Substitutions in a minibinder against plant ribosomal protein uS7c

The target is the small ribosomal subunit protein uS7c from Viridiplantae, possibly a single domain of it: MNPFLNRLSNPNEDRLIEKLINLFMTSGKKAKSRAILYKVLLNLPVSVTSAVENVKPILEVRKVRIGGKTYEVPALLKAQRQETMAIRWIVQSAIQERKRHNTITRCLITEIVNASQRKGHARKKREDLHRKAEDNRAFLHYRWW

The starting design is a 72-residue helical minibinder: MSKIERIFKEMVEEAQEEEDDELVEIVIETLEMVLAAYRSRGGGSEEDEEAVKLLRELLAQLKALRKRLRKQ

Backbone model:
């Protein structure tokens, strides 16, 4: 069974696909962006849902100013922002990895597959952010939210 | 009309309006892959047959457009 057709009938997967297309879209060229992303999906062996779940950050840091000093305090991310950050990291990583001999379609497939396997550049961005939040654990008592 | 039918109809309309060679090529490639996905599915439901029929019509329209643009 071809997973592409099943993906479009799954409401959550379809929603994530639309969000991916919208965040990939540049200069308002929606048809071109959608065509590229549909080519990606037709060759993709993993769900977008699994890739996004494995890249979503839970924590970030926020700057808090106390007594003239600025601290980076760990903060929980809301679910919508977690999702948006994950998708942006996947798209940005694919664009940044695009080289002369490597199409954007191939870069997106590679980044999404790697993400679903908990590796790749987008996953590394998640891991780096969480490490930064963990390193600043001592500043949790400055949280005002 | 299924979501796939609506989406490809919109993409073909945009490609026809803009006459963008690159967009025409990528939509043709994508349409051919989607049609292949329907064939490998093996189920001949009426909804699938209706979708395949529309997608084939859209593909023919784009191939005609591509031919016209290549003559310019």
């Amino acid at each position: 069974m071809n997973p592409f057709l099943n993906r479009l009938s799954n409401p959550n997967e379809d929603r994530l696909i639309e969000k991916l297309i919208n965040l990939f879209m540049t200069s308002g060229k929606k048809a071109k962006s959608r065509a590229i992303l549909y080519k990606v999906l037709l060759n993709l062996p993993v769900s977008v849902t699994s890739a996004v779940e494995n890249v979503k950050p839970i924590l970030e840091v926020r700057k808090v100013r106390i007594g003239g000093k600025t601290y980076e305090v760990p903060a929980l991310l809301k679910a919508q922002r977690q999702e948006t950050m994950a998708i942006r990291w996947i798209v940005q990583s694919a664009i940044q990895e695009r080289k002369r001999h490597n199409t954007i379609t191939r870069c997106l497939i590679t980044e999404i597959v790697n993400a679903s396997q908990r590796k790749g550049h987008a996953r590394k961005k998640r891991e780096d952010l969480h490490r930064k939040a963990e390193d600043n654990r001592a500043f949790l008592h400055y949280r005002w939210w | 009309m299924s979501k796939i039918e609506r989406i490809f109809k919109e993409m073909v309309e945009e490609a026809q309006e803009e006459e963008d060679d690159e967009l025409v090529e990528i939509v043709i490639e994508t349409l051919e892959m989607v049609l292949a996905a329907y064939r490998s599915r093996g189920g001949g439901s009426e909804e699938d047959e209706e979708a395949v029929k529309l997608l084939r019509e859209l593909l023919a329209q784009l191939k005609a457009l591509r031919k016209r643009l290549r003559k310019q």

The site is mostly helical. It includes target N2, F4, L5 and L8 near the N terminus, the acidic D14 and E18, and a stretch from A31 to N43 that mixes nonpolar and basic side chains. The binder faces it with helices 1 and 2. All structures and outcomes here are computational predictions, and none comes from an assay. Substitutions always refer to the binder, and each mutant is made from and compared with the baseline, the best design up to that point.

In I7T + E14D, both substitutions lie in helix 1, where I7 packs against target R34 and Y38, and E14 against target A31. The pair seems not to matter for predicted binding. Both new residues keep these partners, which suggests that smaller side chains can still reach them.

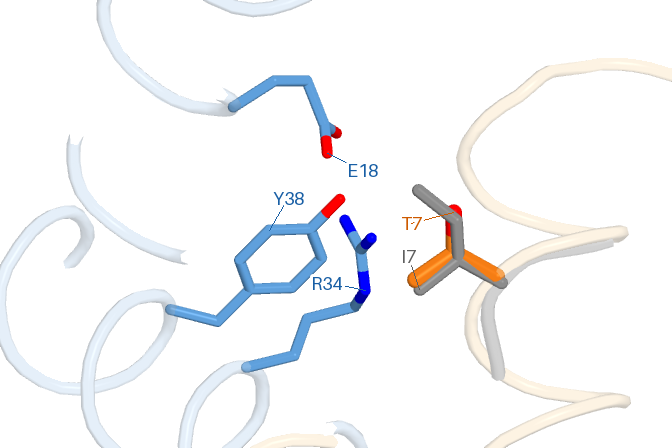
I7T beside target E18, R34 and Y38, with the old side chain in gray, the new one in orange and target residues in blue. Each close-up shows one of several predicted models, with close polar atoms joined by dashes; the text counts only contacts that most of the models share.

E29D + R41A alters helix 2, where E29 forms a salt bridge with target K39 and R41 rests on target L5. The mutant is classified as reducing predicted affinity. D29 keeps the bridge, while A41 only grazes target M1 and N2. Lost cover over L5 is a plausible cause, although the shorter acid may also contribute.

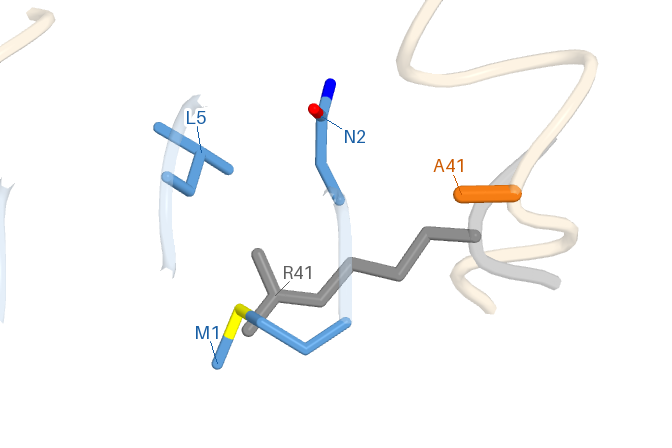
R41A with target M1, N2 and L5.

L62A shortens a helix 3 residue that has no stable contact with the target. In the computational screen, it is predicted to leave binding about the same. A62 is also out of contact. Binder T30 gains packing on target L42 and loses its hydrogen bond to the backbone of target A35, with no evident net effect.

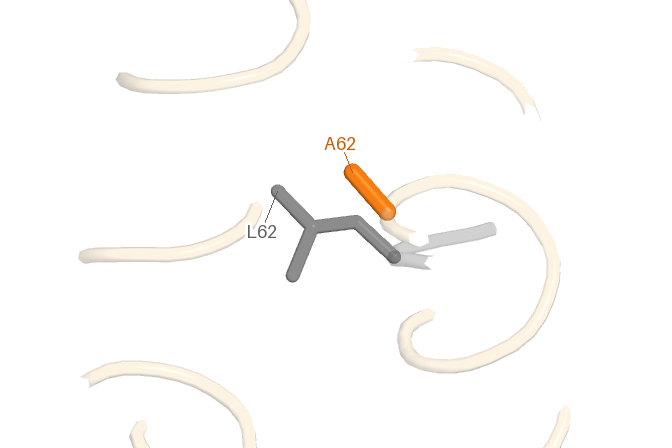
L62A, with no target residue near enough to be drawn.

E18D changes a helix 1 glutamate that does not steadily engage the target. It appears to make little difference to modelled binding. The aspartate finds no partner either and preserves the charge, which probably explains the tolerance.

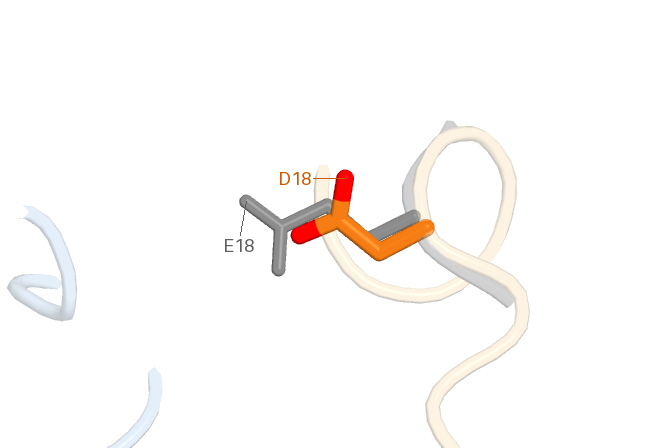
E18D, with no target residue within drawing range.

V34K replaces a helix 2 valine nestled against target F4 and L42. The mutant is classed as strongly affinity-reducing in the prediction, and the complex can no longer be modelled with confidence. A likely reason is that lysine brings a long, charged side chain into a nonpolar patch, where shedding its water is costly.

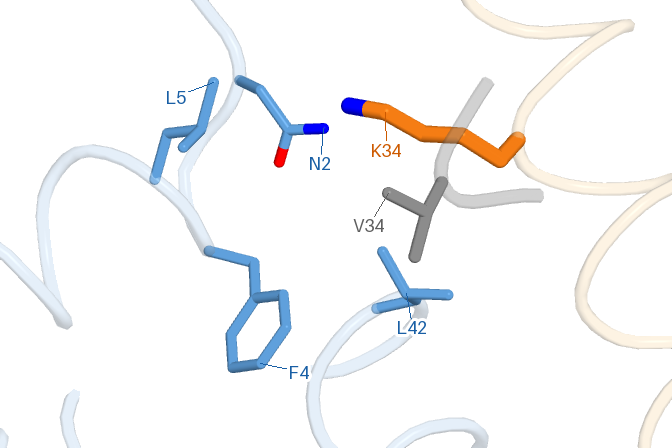
V34K with target N2, F4, L5 and L42.

L23H + I26F changes neighboring sites on helix 2: L23 packs against target A31 and K32, and I26 against target A35 and I36. The screen predicts much weaker binding. No reliable placement of the binder emerges, so new contacts cannot be assigned. Rings may fit poorly where aliphatic side chains meet the target helix, but the two effects cannot be separated.

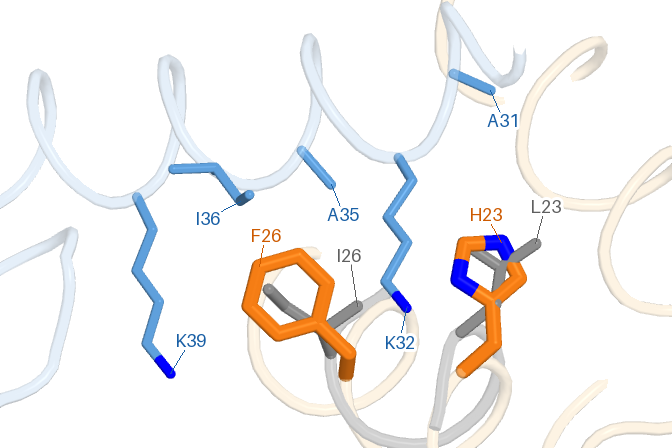
I26F and L23H with target A31, K32, A35, I36 and K39.

K3R + I26F combines a change at K3 in helix 1, which forms salt bridges with target D14 and E18, with one at I26, which lies on target A35 and I36. The pair seems to hurt predicted binding. R3 keeps the bridges and adds packing on E18, but approaches the like-charged target R34. F26 only brushes target K32, A35 and I36, and binder D20 loses its bridge to K32. A poorly seated ring is a reasonable explanation, though neither substitution is tested alone.

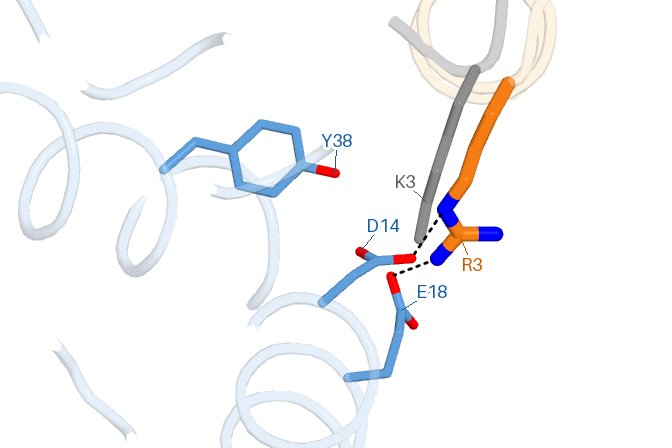
K3R with target D14, E18 and Y38.

V27L lengthens a helix 2 residue that hardly reaches target A35. The computed classification is affinity-enhancing. L27 now packs against A35, and its extra carbon probably fills space beside the small alanine. V27L is carried into the baseline.

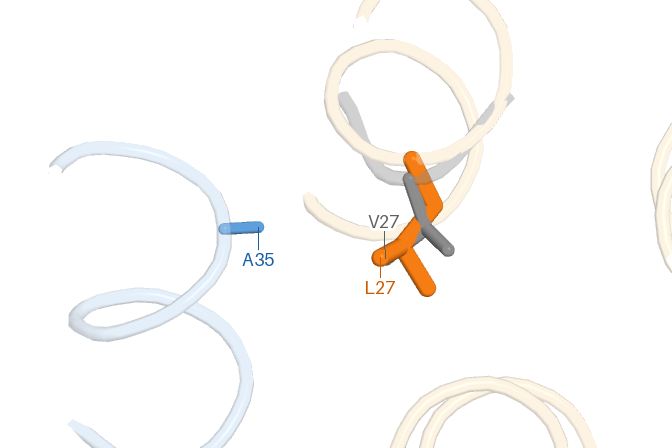
V27L with target A35.

I26D puts an acid in place of the isoleucine lying on target A35 and I36. It is predicted to weaken binding. D26 forms a salt bridge with target K39, but the nonpolar packing disappears, and binder E22 loses both its packing and its bridge with target K32. The new ion pair apparently does not repay these losses.

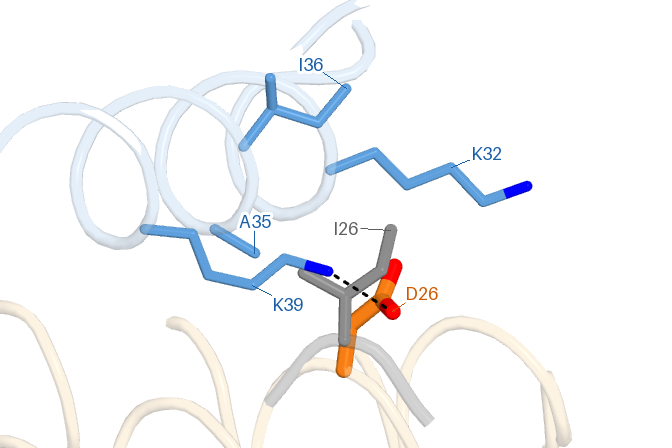
I26D with target K32, A35, I36 and K39.

E14F exchanges the helix 1 glutamate touching target A31 for an aromatic residue. It seems to hurt modelled binding severely. F14 still touches A31, while binder E22 loses packing on target K32 and binder T30 gains it on target L42. These small shifts do not explain so large a drop, though a hydrophobic ring may suit this edge of the site poorly.

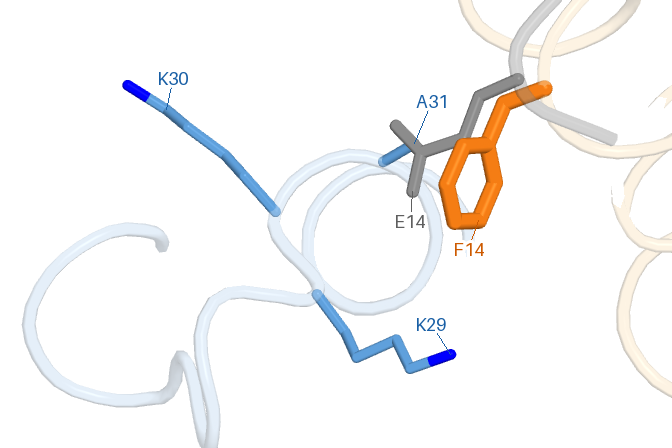
E14F with target K29, K30 and A31.

L23N replaces the helix 2 leucine that spans target A31 and K32. The mutant falls in the strongly affinity-reducing class by computation. N23 touches K32 but no longer A31. Together with the earlier histidine mutant, this suggests that the position needs a nonpolar side chain able to cover the alanine.

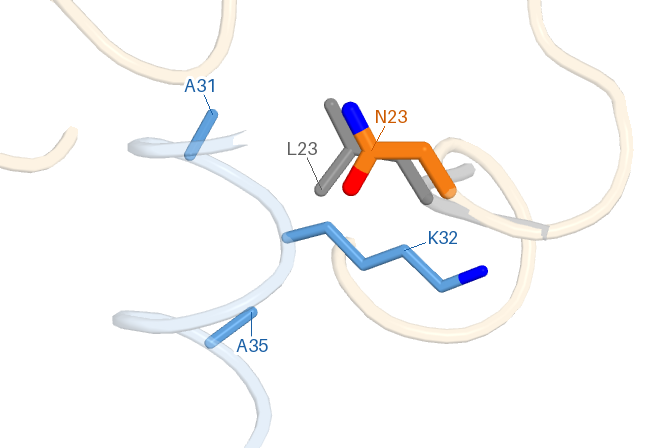
L23N with target A31, K32 and A35.

M33I changes a helix 2 methionine that rests on target L42. In the screen, it is predicted to weaken binding greatly. I33 still contacts L42, but binder V34 loses that residue, and binder Y38 and R41 both lose target L5. Binder M11 gains target Y38, and binder T30 gains L42. The β-branched isoleucine may be less adaptable than methionine, displacing this end of the helix.

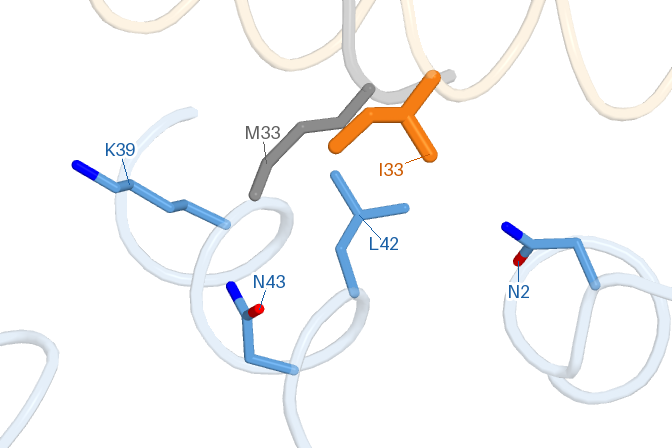
M33I with target N2, K39, L42 and N43.

L27H + A37T alters two helix 2 residues, L27 against target A35 and A37 against target N2 and L5. The pair appears very damaging to predicted binding, and the model finds no dependable arrangement of the complex. Both substitutions add polarity at largely nonpolar contacts, so either or both could be responsible.

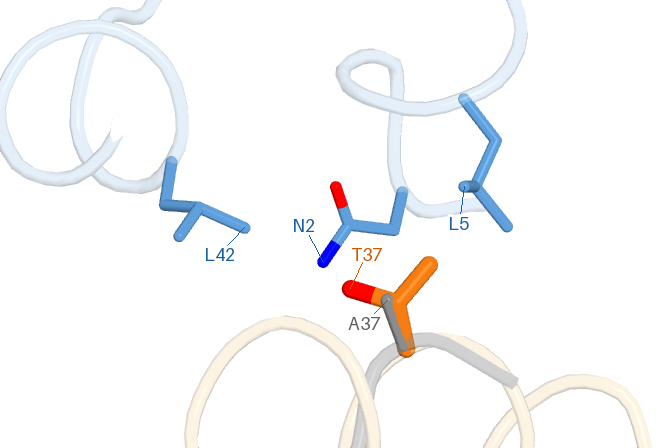
A37T with target N2, L5 and L42, shown with the mutant laid onto the baseline's pose.

E14R reverses the charge of the helix 1 residue next to target A31. Its predicted classification is affinity-neutral. R14 keeps the A31 contact. Since glutamate, aspartate and arginine all appear acceptable and phenylalanine does not, a hydrophilic side chain probably matters more here than the sign of its charge.

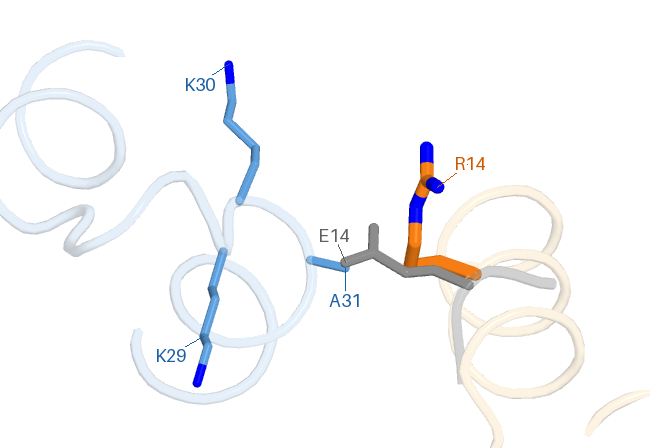
E14R with target K29, K30 and A31.

K3R + I26L changes the lysine bridging target D14 and E18 and the isoleucine on target A35 and I36. The screen predicts stronger binding. R3 keeps its bridges and packs on E18, again close to target R34, while L26 retains A35 and I36. The contrast with K3R + I26F suggests that leucine fits better than phenylalanine, although the baseline has since gained L27. The gain cannot be assigned to either substitution alone, and both enter the baseline.

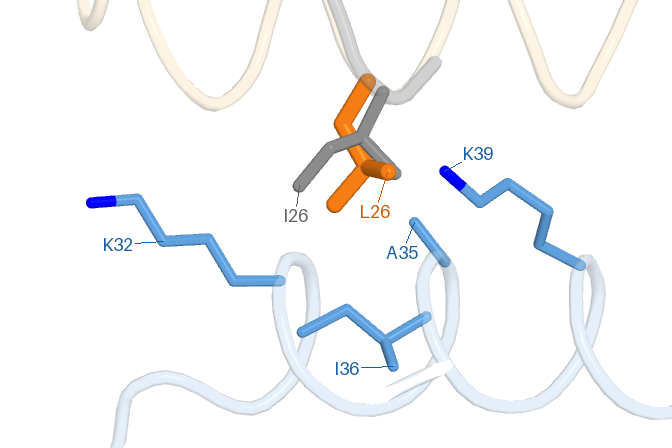
I26L with target K32, A35, I36 and K39.

I7K + E14D alters the helix 1 isoleucine on target R34 and Y38 and the glutamate on target A31. It seems to have little bearing on computed binding. Binder D14 keeps A31. K7 loses Y38 and packs on R34 despite their like charges, while binder R3 is no longer close to R34. One repulsion may simply replace another, and position 7 again looks tolerant.

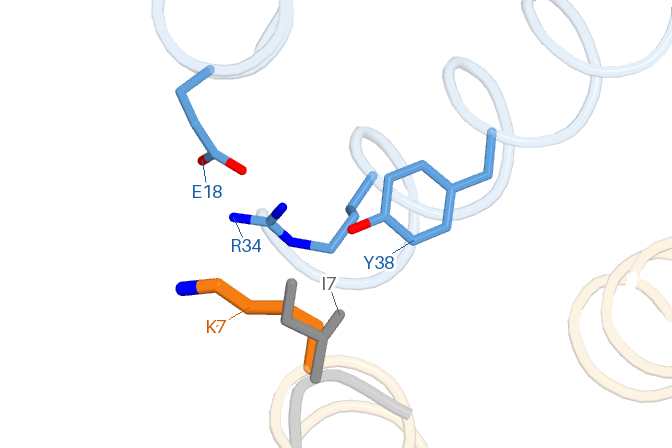
I7K with target E18, R34 and Y38.

A37V enlarges a helix 2 alanine that, in this baseline, touches target L5. The mutant is classified as enhancing predicted affinity. V37 packs against both target N2 and L5, although binder I4 loses target L8 and binder T30 loses target Y38. The added methyl groups probably fill space near the target's N terminus well enough to outweigh those losses. A37V joins the baseline.

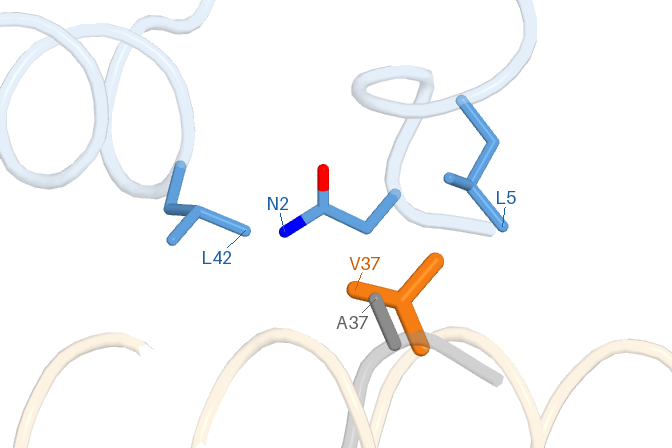
A37V with target N2, L5 and L42.

S2T + E50D changes an N-terminal loop residue and a helix 3 residue, neither in steady contact with the target. The pair is predicted to leave binding essentially unchanged. Neither new residue engages the target, as might be expected for conservative changes outside the interface, and the baseline stands.

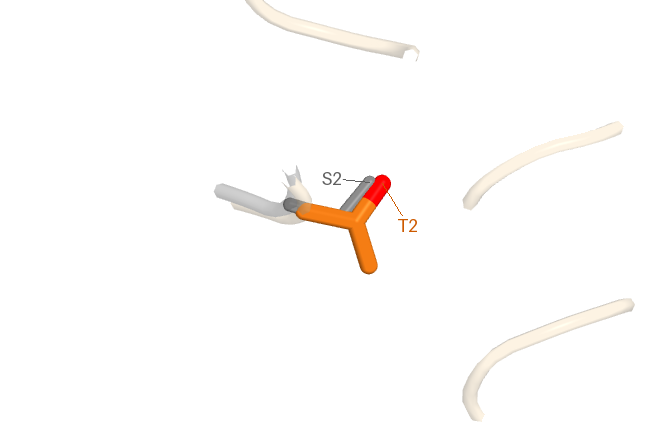
S2T, with no target residue close enough to be shown.

The best design overall carries K3R + I26L + V27L + A37V. It is predicted to bind far better than the starting design, and its interface is modelled with confidence. Its sequence is: MSRIERIFKEMVEEAQEEEDDELVELLIETLEMVLAVYRSRGGGSEEDEEAVKLLRELLAQLKALRKRLRKQ

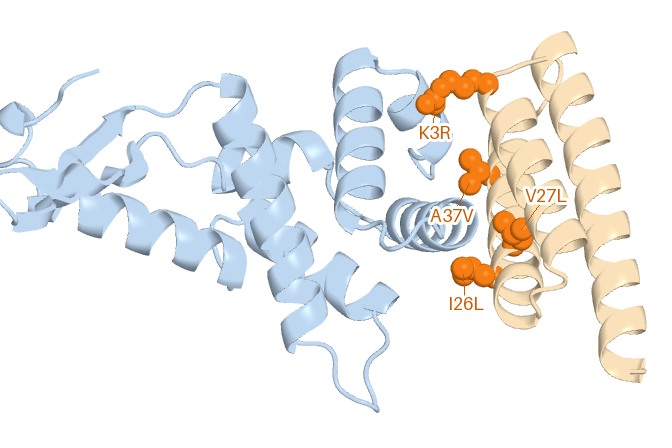
The whole final complex, with the target in pale blue, the binder in pale orange and side chains that differ from the start as orange spheres.

For this target, the predictions favor a closely fitted aliphatic face on binder helix 2. Leucines at 23, 26 and 27 cover target A31, K32, A35 and I36, a flexible methionine at 33 lies on target L42, and valines at 34 and 37 meet target N2, F4, L5 and L42. Modest nonpolar enlargement is favored at 27 and 37, and a long side chain at 41 is probably worth keeping over target L5.

Around this face, the favored design pairs a basic residue at 3 with target D14 and E18, acids at 20 and 22 with target K32, and an acid at 29 with target K39. Binder F8 and M11 add packing on target Y38, and binder Y38 on target L5, although these positions are untested. Position 7 tolerates polar replacements, position 14 accepts either charge, and the changes tried outside the interface have little effect.

The predictions disfavor polar or charged residues at 23, 26 and 34, even when a new salt bridge forms, as well as isoleucine at 33 and phenylalanine at 14. Phenylalanine at 26 and polar residues at 27 and 37 are also suspect, though seen only in combinations.